# Single-residue replacements in a minibinder against pyruvate synthase

The target was pyruvate synthase from the TACK group, possibly a single domain of the enzyme.

Target sequence: MPMIEIRFHGRGGQGMVTAAQVLAAAAIIEGKYAQAFPEFGPERRGAPVKSYLRISDKPIYTREPILRPDVIVVADQSLFRAENPLEGSKVSTILVVNGAYKAPLKTYYVDATSLSMKILGRPVVNTAMIGAVVRATDLVTLRSVAEALKKFFTGRLYDLNIKLVETAYQETVEL

Starting minibinder, 68 residues: MIVVYLIIEKDKKDGRWYLLILEKDEKDNKIKKYYLIKAKEKAKNEKEEKKIRKELLDIFFEIRKENQ

Predicted complex (target, then binder):
């Protein structure tokens, strides 16, 4: 498979770099090559933040920001007004978004906020967005995500986050 | 206040796999520390390569756990 480049758009505290790390770890567990890193540079307080994920069946030799993403993940729709998350998109780019959003791209959505409130008791959407990305891309399996999540959460939190990923996967739909 | 990056890559010059982790202070978004952990030797084949990458991933998780 060609290298797949995913750019995540969130706000500080939403943990989108953690979502990228979980997916990268899942890919590595499957024997693929992956990297996950946040945008380097000074943080703008309370501001939009970007995180990056690359997955490939060949070694990855670049660490540049992702300017022409294959997949764009948007955890918070207010970001469409704050920074232009679709910048650099291609005809083939897939959008994965929290909540329904109309765009000139193939789009998958899930109400990650409602699911996170229902399952975790708080609007921490990063885990739900993992499920949405897996549904939209099939880059990794839910089994590998579950294995990776054991390293990020333990006990009850692990059980709840597994349920959240699986539910988000099931409820993610193409628009 | 530690953000850990997951970068596991192959060094082009010597063919050895490495883990790179950056620690950032979330308050000022400045890099405070980094770890570079390199496999002791080049992988002999694809099976060894997968094993080494998984071992580096396990090290990432240990460092992440210690810094939480």
């Amino acid at each position: 498979m060609p290298m797949i480049e995913i750019r995540f758009h969130g706000r500080g505290g939403q943990g989108m770099v953690t979502a990228a790390q979980v997916l990268a770890a899942a890919a590595i567990i499957e024997g693929k090559y992956a990297q996950a890193f946040p945008e380097f540079g000074p943080e703008r307080r309370g501001a939009p933040v970007k995180s990056y994920l690359r997955i490939s069946d060949k070694p990855i030799y670049t660490r540049e920001p992702i300017l022409r993403p294959d997949v764009i993940v948007v955890a918070d729709q207010s970001l469409f007004r704050a920074e232009n998350p679709l910048e650099g998109s291609k005809v083939s780019t897939i959008l994965v978004v929290n909540g329904a959003y109309k765009a000139p791209l193939k789009t998958y959505y899930v109400d990650a906020t409602s699911l996170s409130m229902k399952i975790l008791g708080r609007p921490v959407v990063n885990t739900a967005m993992i499920g949405a990305v897996v549904r939209a891309t099939d880059l990794v399996t839910l089994r590998s995500v579950a294995e990776a999540l054991k390293k990020f959460f333990t006990g009850r939190l692990y059980d709840l986050n597994i349920k959240l990923v699986e539910t988000a996967y099931q409820e993610t739909v193409e628009l | 206040m530690i953000v850990v990056y997951l970068i596991i890559e192959k060094d082009k010059k010597d063919g050895r796999w490495y883990l790179l982790i950056l620690e950032k202070d979330e308050k000022d978004n400045k890099i405070k520390k980094y770890y570079l952990i390199k496999a002791k030797e080049k992988a002999k084949n694809e099976k060894e390569e997968k094993k080494i990458r998984k071992e580096l991933l396990d090290i990432f998780f240990e460092i992440r756990k210690e810094n939480q």

All structures and binding outcomes reported here were predicted by computation, and none was measured.

Candidate 1. With the starting design as the current lead, Arg53Lys was made in the binder's helix, where the arginine hydrogen-bonded to the backbone of target Gly31 and lay against target Tyr33. The candidate was predicted to bind far worse. No reliable complex was obtained, but lysine kept the positive charge, so the loss probably reflected arginine's longer reach or its flat guanidinium group, which can donate hydrogen bonds while resting on an aromatic ring.

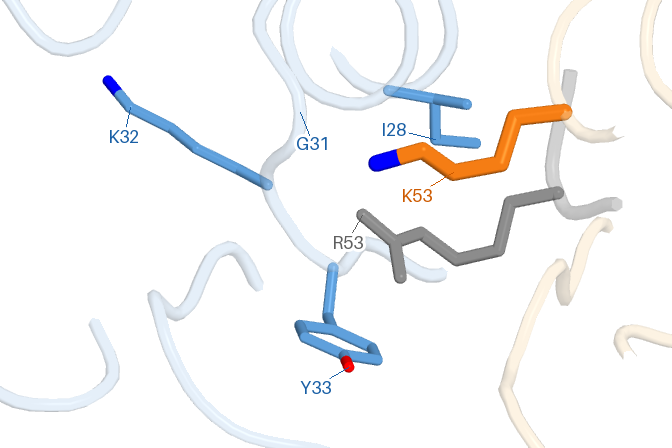
Arg53Lys near target Ile28, Gly31, Lys32 and Tyr33, with the old side chain in gray, the new one in orange and target residues in blue. Each close-up shows one of several predicted models, with close polar atoms joined by dashes; the description keeps to bonds found in a majority of the models.

Candidate 2. Tyr18Trp enlarged an aromatic residue on the binder's second strand that only grazed target Arg63. The replacement was predicted to be harmful. The binder could not be placed with confidence, and the marginal original contact did not explain the loss.

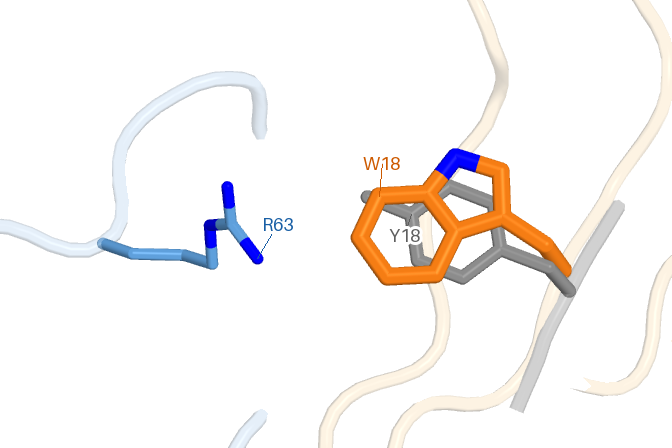
Tyr18Trp shown with target Arg63.

Candidate 3. Phe61Gln put a polar amide in place of a ring on the binder's helix that rested against target Lys151 and Phe152. Predicted binding was much worse. The bound arrangement was uncertain, but glutamine was probably a poor partner for the nonpolar surface offered by a phenyl ring and the carbon chain of a lysine.

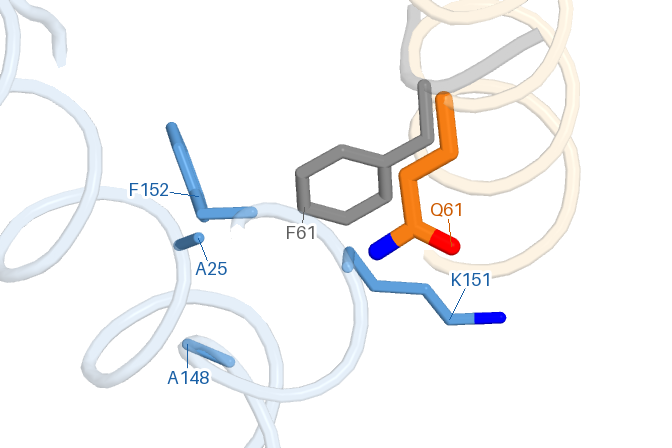
Phe61Gln, with the variant laid onto the earlier design's pose, near target Ala25, Ala148, Lys151 and Phe152.

Candidate 4. Leu57Tyr altered the preceding turn of the binder's helix, where leucine sat against target Ala25 and Ile28. This was predicted to be very harmful, and no dependable binding mode emerged. The close fit against the target helix may have left no room for a longer, rigid ring with a polar tip.

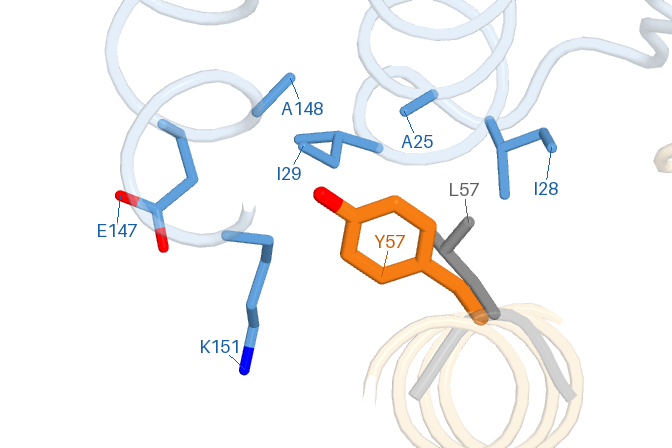
Leu57Tyr among target Ala25, Ile28, Ile29, Glu147, Ala148 and Lys151.

Candidate 5. Leu20Lys added a positive charge to the binder's second strand, where leucine made only glancing contact with target Arg63. The replacement was predicted to be harmless but brought no gain and was not kept. The lysine lay close to the like charge of that arginine, and its flexibility may have limited the repulsion.

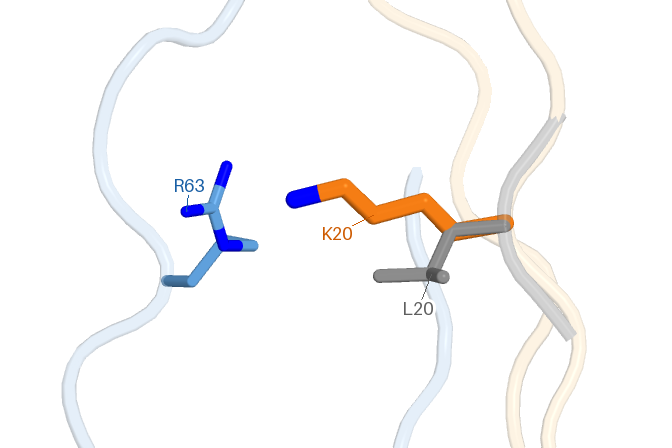
Leu20Lys beside target Arg63.

Candidate 6. Phe61Tyr added a hydroxyl to the binder ring that contacted target Lys151 and Phe152. The candidate was predicted to bind far worse and gave no trustworthy complex. An aromatic ring alone was evidently insufficient, perhaps because the hydroxyl crowded the site or was buried without a hydrogen-bond partner.

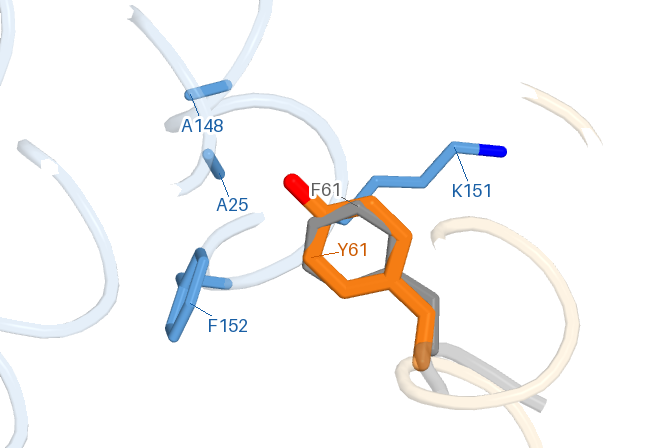
Phe61Tyr near target Ala25, Ala148, Lys151 and Phe152.

Candidate 7. Asn29Gly removed a side chain from the binder's third strand, where asparagine hydrogen-bonded to the backbone of target Gly41 and touched target Pro42 and Glu43. Binding was predicted to be worse. The new contacts could not be established, but glycine may have both loosened the hold on this target loop and made the strand more flexible.

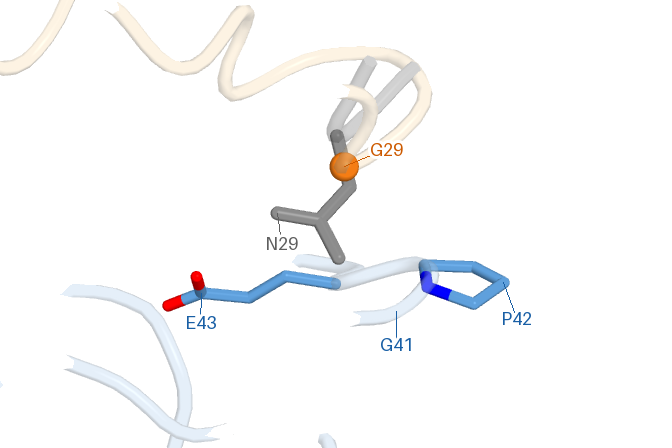
Asn29Gly alongside target Gly41, Pro42 and Glu43.

Candidate 8. Phe61Glu placed an acid where the binder's phenylalanine had met target Lys151 and Phe152. The replacement was predicted to be strongly harmful, and the binder's placement was uncertain. Although glutamate could in principle pair with the lysine, the result suggested, as with glutamine and tyrosine, that this site favored a wholly nonpolar side chain.

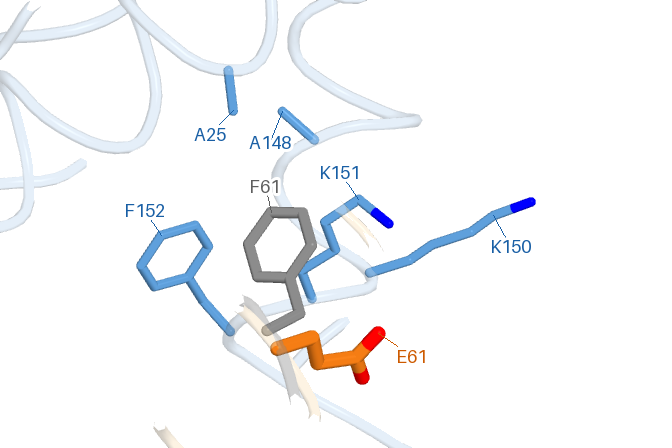
Phe61Glu with target Ala25, Ala148, Lys150, Lys151 and Phe152.

Candidate 9. Leu6Asn changed a residue on the binder's first strand whose backbone hydrogen-bonded to the backbone of target Ala36. The candidate was predicted to bind much worse, with no well-defined complex. A backbone bond requires no particular side chain, but asparagine favors strands less than leucine does and may have disturbed the pairing. It would also suit the nearby nonpolar target residues Ala24, Ala25 and Ile28 poorly.

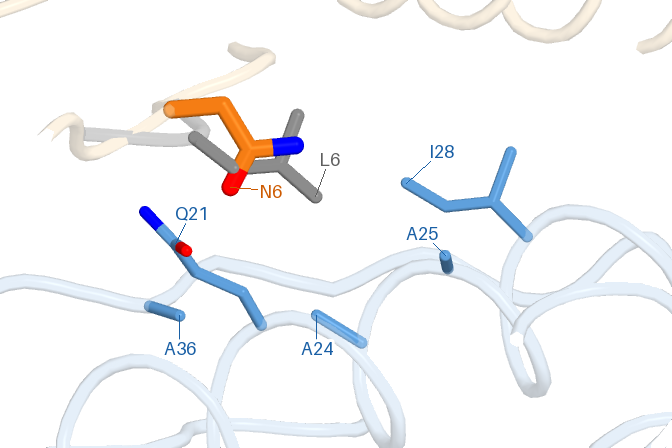
Leu6Asn near target Gln21, Ala24, Ala25, Ile28 and Ala36.

Candidate 10. Tyr18His put a smaller ring at the second-strand position of the binder that lightly touched target Arg63. It was predicted to be harmful, and the model gave no reliable contacts to explain why. Since tryptophan had also fared worse, tyrosine may have mattered to the binder's own fold.

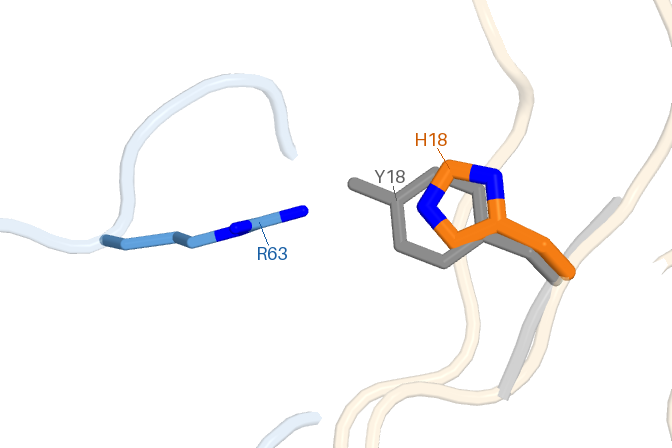
Tyr18His shown with target Arg63.

Candidate 11. Tyr5Ser removed a large ring from the binder's first strand, where it had lain against target Phe37, Pro38 and Phe40. The candidate was predicted to bind far better and became the current lead. Serine retained only the contact with target Phe37. Elsewhere, binder Leu6 gained contact with target Ile28, and binder Lys50 lost contact with target Gly31. The smaller residue may have let the strand settle more favorably against the target, which would mean that tyrosine had been an obstacle despite its contacts.

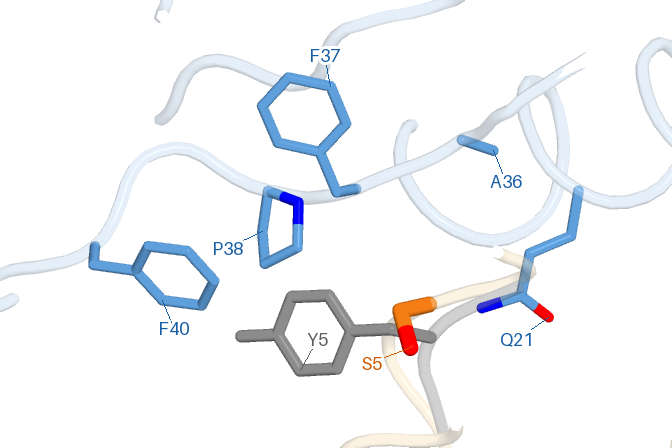
Tyr5Ser near target Gln21, Ala36, Phe37, Pro38 and Phe40.

Candidate 12. On the lead carrying Ser5, Leu22Trp enlarged a second-strand residue that touched target Phe40. The replacement was predicted to be helpful, and this candidate became the current lead. Tryptophan spanned target Phe37, Pro38 and Phe40, the patch formerly covered by binder Tyr5, and its broad ring probably covered that nonpolar surface from a better position. Binder Ile7 gained contact with target Phe37, binder Leu20 settled against target Arg63, and the backbone of binder Val4 hydrogen-bonded to target Gln21. Binder Ser5 lost its contact with target Phe37, and binder Glu9 lost a hydrogen bond to target Gln35.

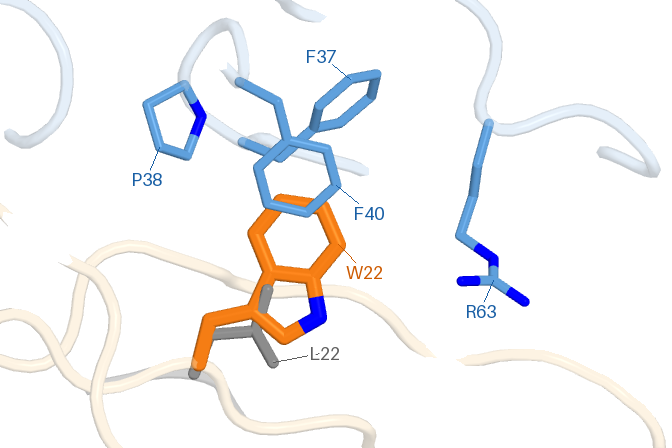
Leu22Trp with target Phe37, Pro38, Phe40 and Arg63.

Candidate 13. On the lead carrying Ser5 and Trp22, Asp58Glu lengthened an acidic helix residue that had no consistent contact with the target. Predicted binding was essentially unchanged, and the replacement was not retained. Glutamate formed a salt bridge with target Lys151. Such pairs often yield little at a protein surface, where water competes for both charges, and that may have applied here.

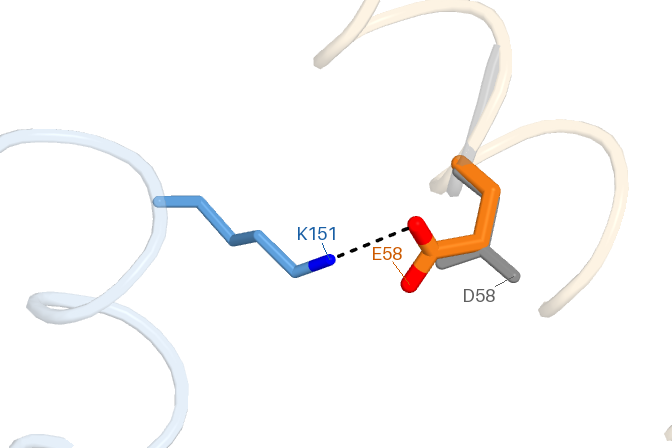
Asp58Glu beside target Lys151.

Candidate 14. Phe60Gln exchanged a ring for an amide on the binder's helix, where phenylalanine contacted target Gln21 and Phe152. The candidate was predicted to bind far worse. Its position on the target was unresolved, but the likely cause was loss of nonpolar cover over target Phe152, much as at neighboring binder position 61.

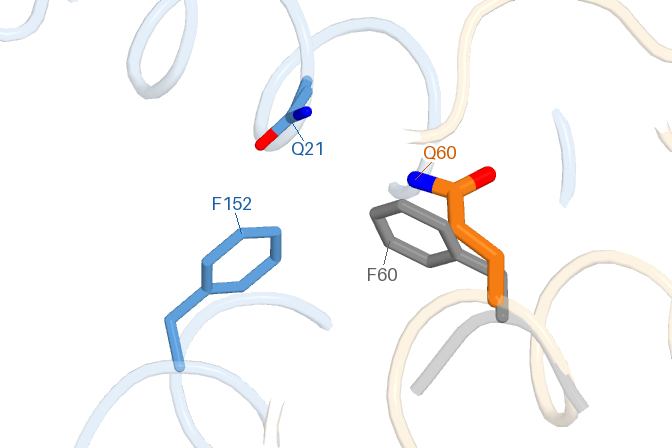
Phe60Gln, with the variant laid onto the earlier design's pose, near target Gln21 and Phe152.

Candidate 15. Arg53Lys was tried again, now in the current lead, where the binder's arginine hydrogen-bonded to the backbones of target Gly31 and Lys32 and rested on target Tyr33. It was predicted to be harmful, though less so than in the starting design. Lysine preserved these contacts, and binder Ile7 gained one with target Gln35, so the contacts did not account for the loss. Arginine may have made the same interactions with better geometry.

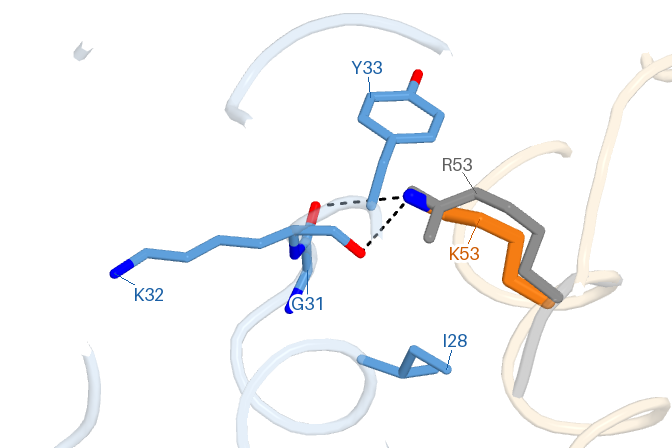
Arg53Lys near target Ile28, Gly31, Lys32 and Tyr33.

Candidate 16. Phe61Leu substituted an aliphatic side chain for the binder ring that now touched target Ala25, Lys151 and Phe152. The replacement was predicted to be harmless, and the current lead stood. Leucine kept the contacts with target Lys151 and Phe152 but not Ala25, while binder Asp58 gained a salt bridge with target Lys151. Nonpolar character thus seemed more important than aromaticity, although glutamine, tyrosine and glutamate had been tested only in the starting design, which may have been less tolerant.

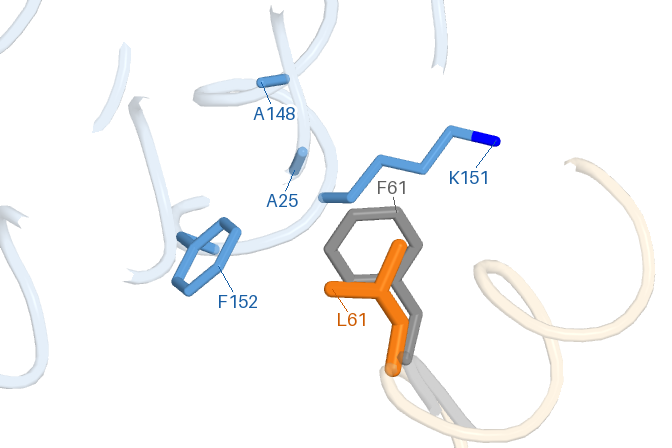
Phe61Leu among target Ala25, Ala148, Lys151 and Phe152.

Candidate 17. Trp17Val shrank a residue on the binder's second strand that lay against target Tyr33 and Pro59. The candidate was predicted to bind about as well as the current lead and was not adopted. Valine only brushed target Tyr33. Binder Ser5, Ile7 and Ile8 gained contacts with target Phe37, Gln35 and Ile28, respectively, while binder Ile7, Glu49 and Phe60 lost their packing against target Phe37, Tyr33 and Gln21. This rearrangement, or valine's preference for strands, may have offset the missing ring.

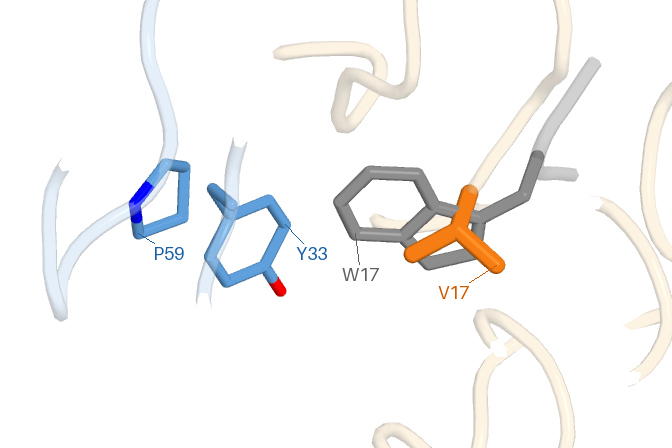
Trp17Val near target Tyr33 and Pro59.

Candidate 18. Asp28His removed a negative charge from a binder loop that scarcely reached target Glu43. The replacement was predicted to be neutral and was not kept. Histidine made no persistent contact with the target, suggesting that the position was too peripheral to matter much.

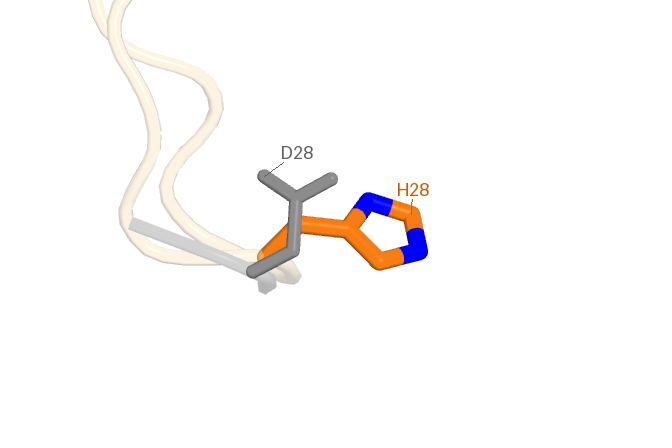
Asp28His, with no target residue close enough to be drawn.

The best design overall was candidate 12, which carried Tyr5Ser and Leu22Trp. It was predicted to bind far better than the starting design, and its interface was modelled with confidence.

Final sequence: MIVVSLIIEKDKKDGRWYLLIWEKDEKDNKIKKYYLIKAKEKAKNEKEEKKIRKELLDIFFEIRKENQ

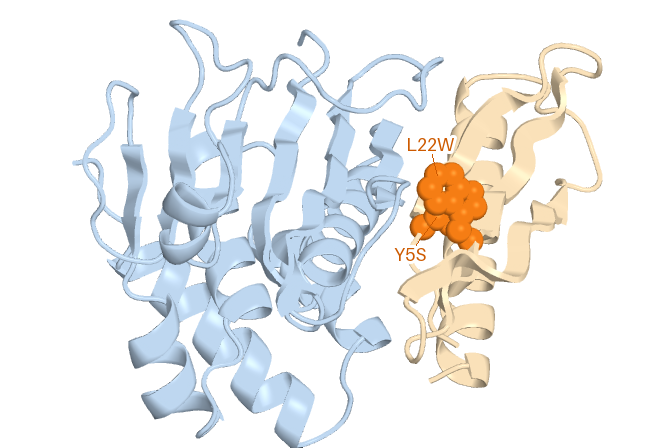
The whole final complex, with the target in pale blue, the binder in pale orange and the side chains that differ from the start as orange spheres.

On the binder's strands, the predictions favored a small residue at position 5 together with a broad aromatic at position 22 to cover target Phe37, Pro38 and Phe40, although Trp22 was tested only alongside Ser5. They also favored a nonpolar, strand-compatible residue at position 6, where leucine paired with the backbone of target Ala36 and contacted target Ala24, Ala25 and Ile28. Binder Asn29, next to target Glu43, was preferred to glycine, and binder Tyr18 to the other rings tried.

On the binder's helix, the predictions favored arginine at position 53 against target Gly31, Lys32 and Tyr33, followed by a nonpolar face. That face comprised leucine at 57 against target Ala25 and Ile28, phenylalanine at 60 against target Gln21 and Phe152, and phenylalanine or leucine at 61 against target Lys151 and Phe152. The changes to avoid, by these predictions, were polar groups at binder positions 6, 60 and 61, tyrosine at 5 or 57, and lysine at 53. The replacements tried at binder positions 17, 20, 28 and 58 made little predicted difference, even where one added a salt bridge, so well-fitted nonpolar contact appeared to offer more than adjustment of peripheral charges.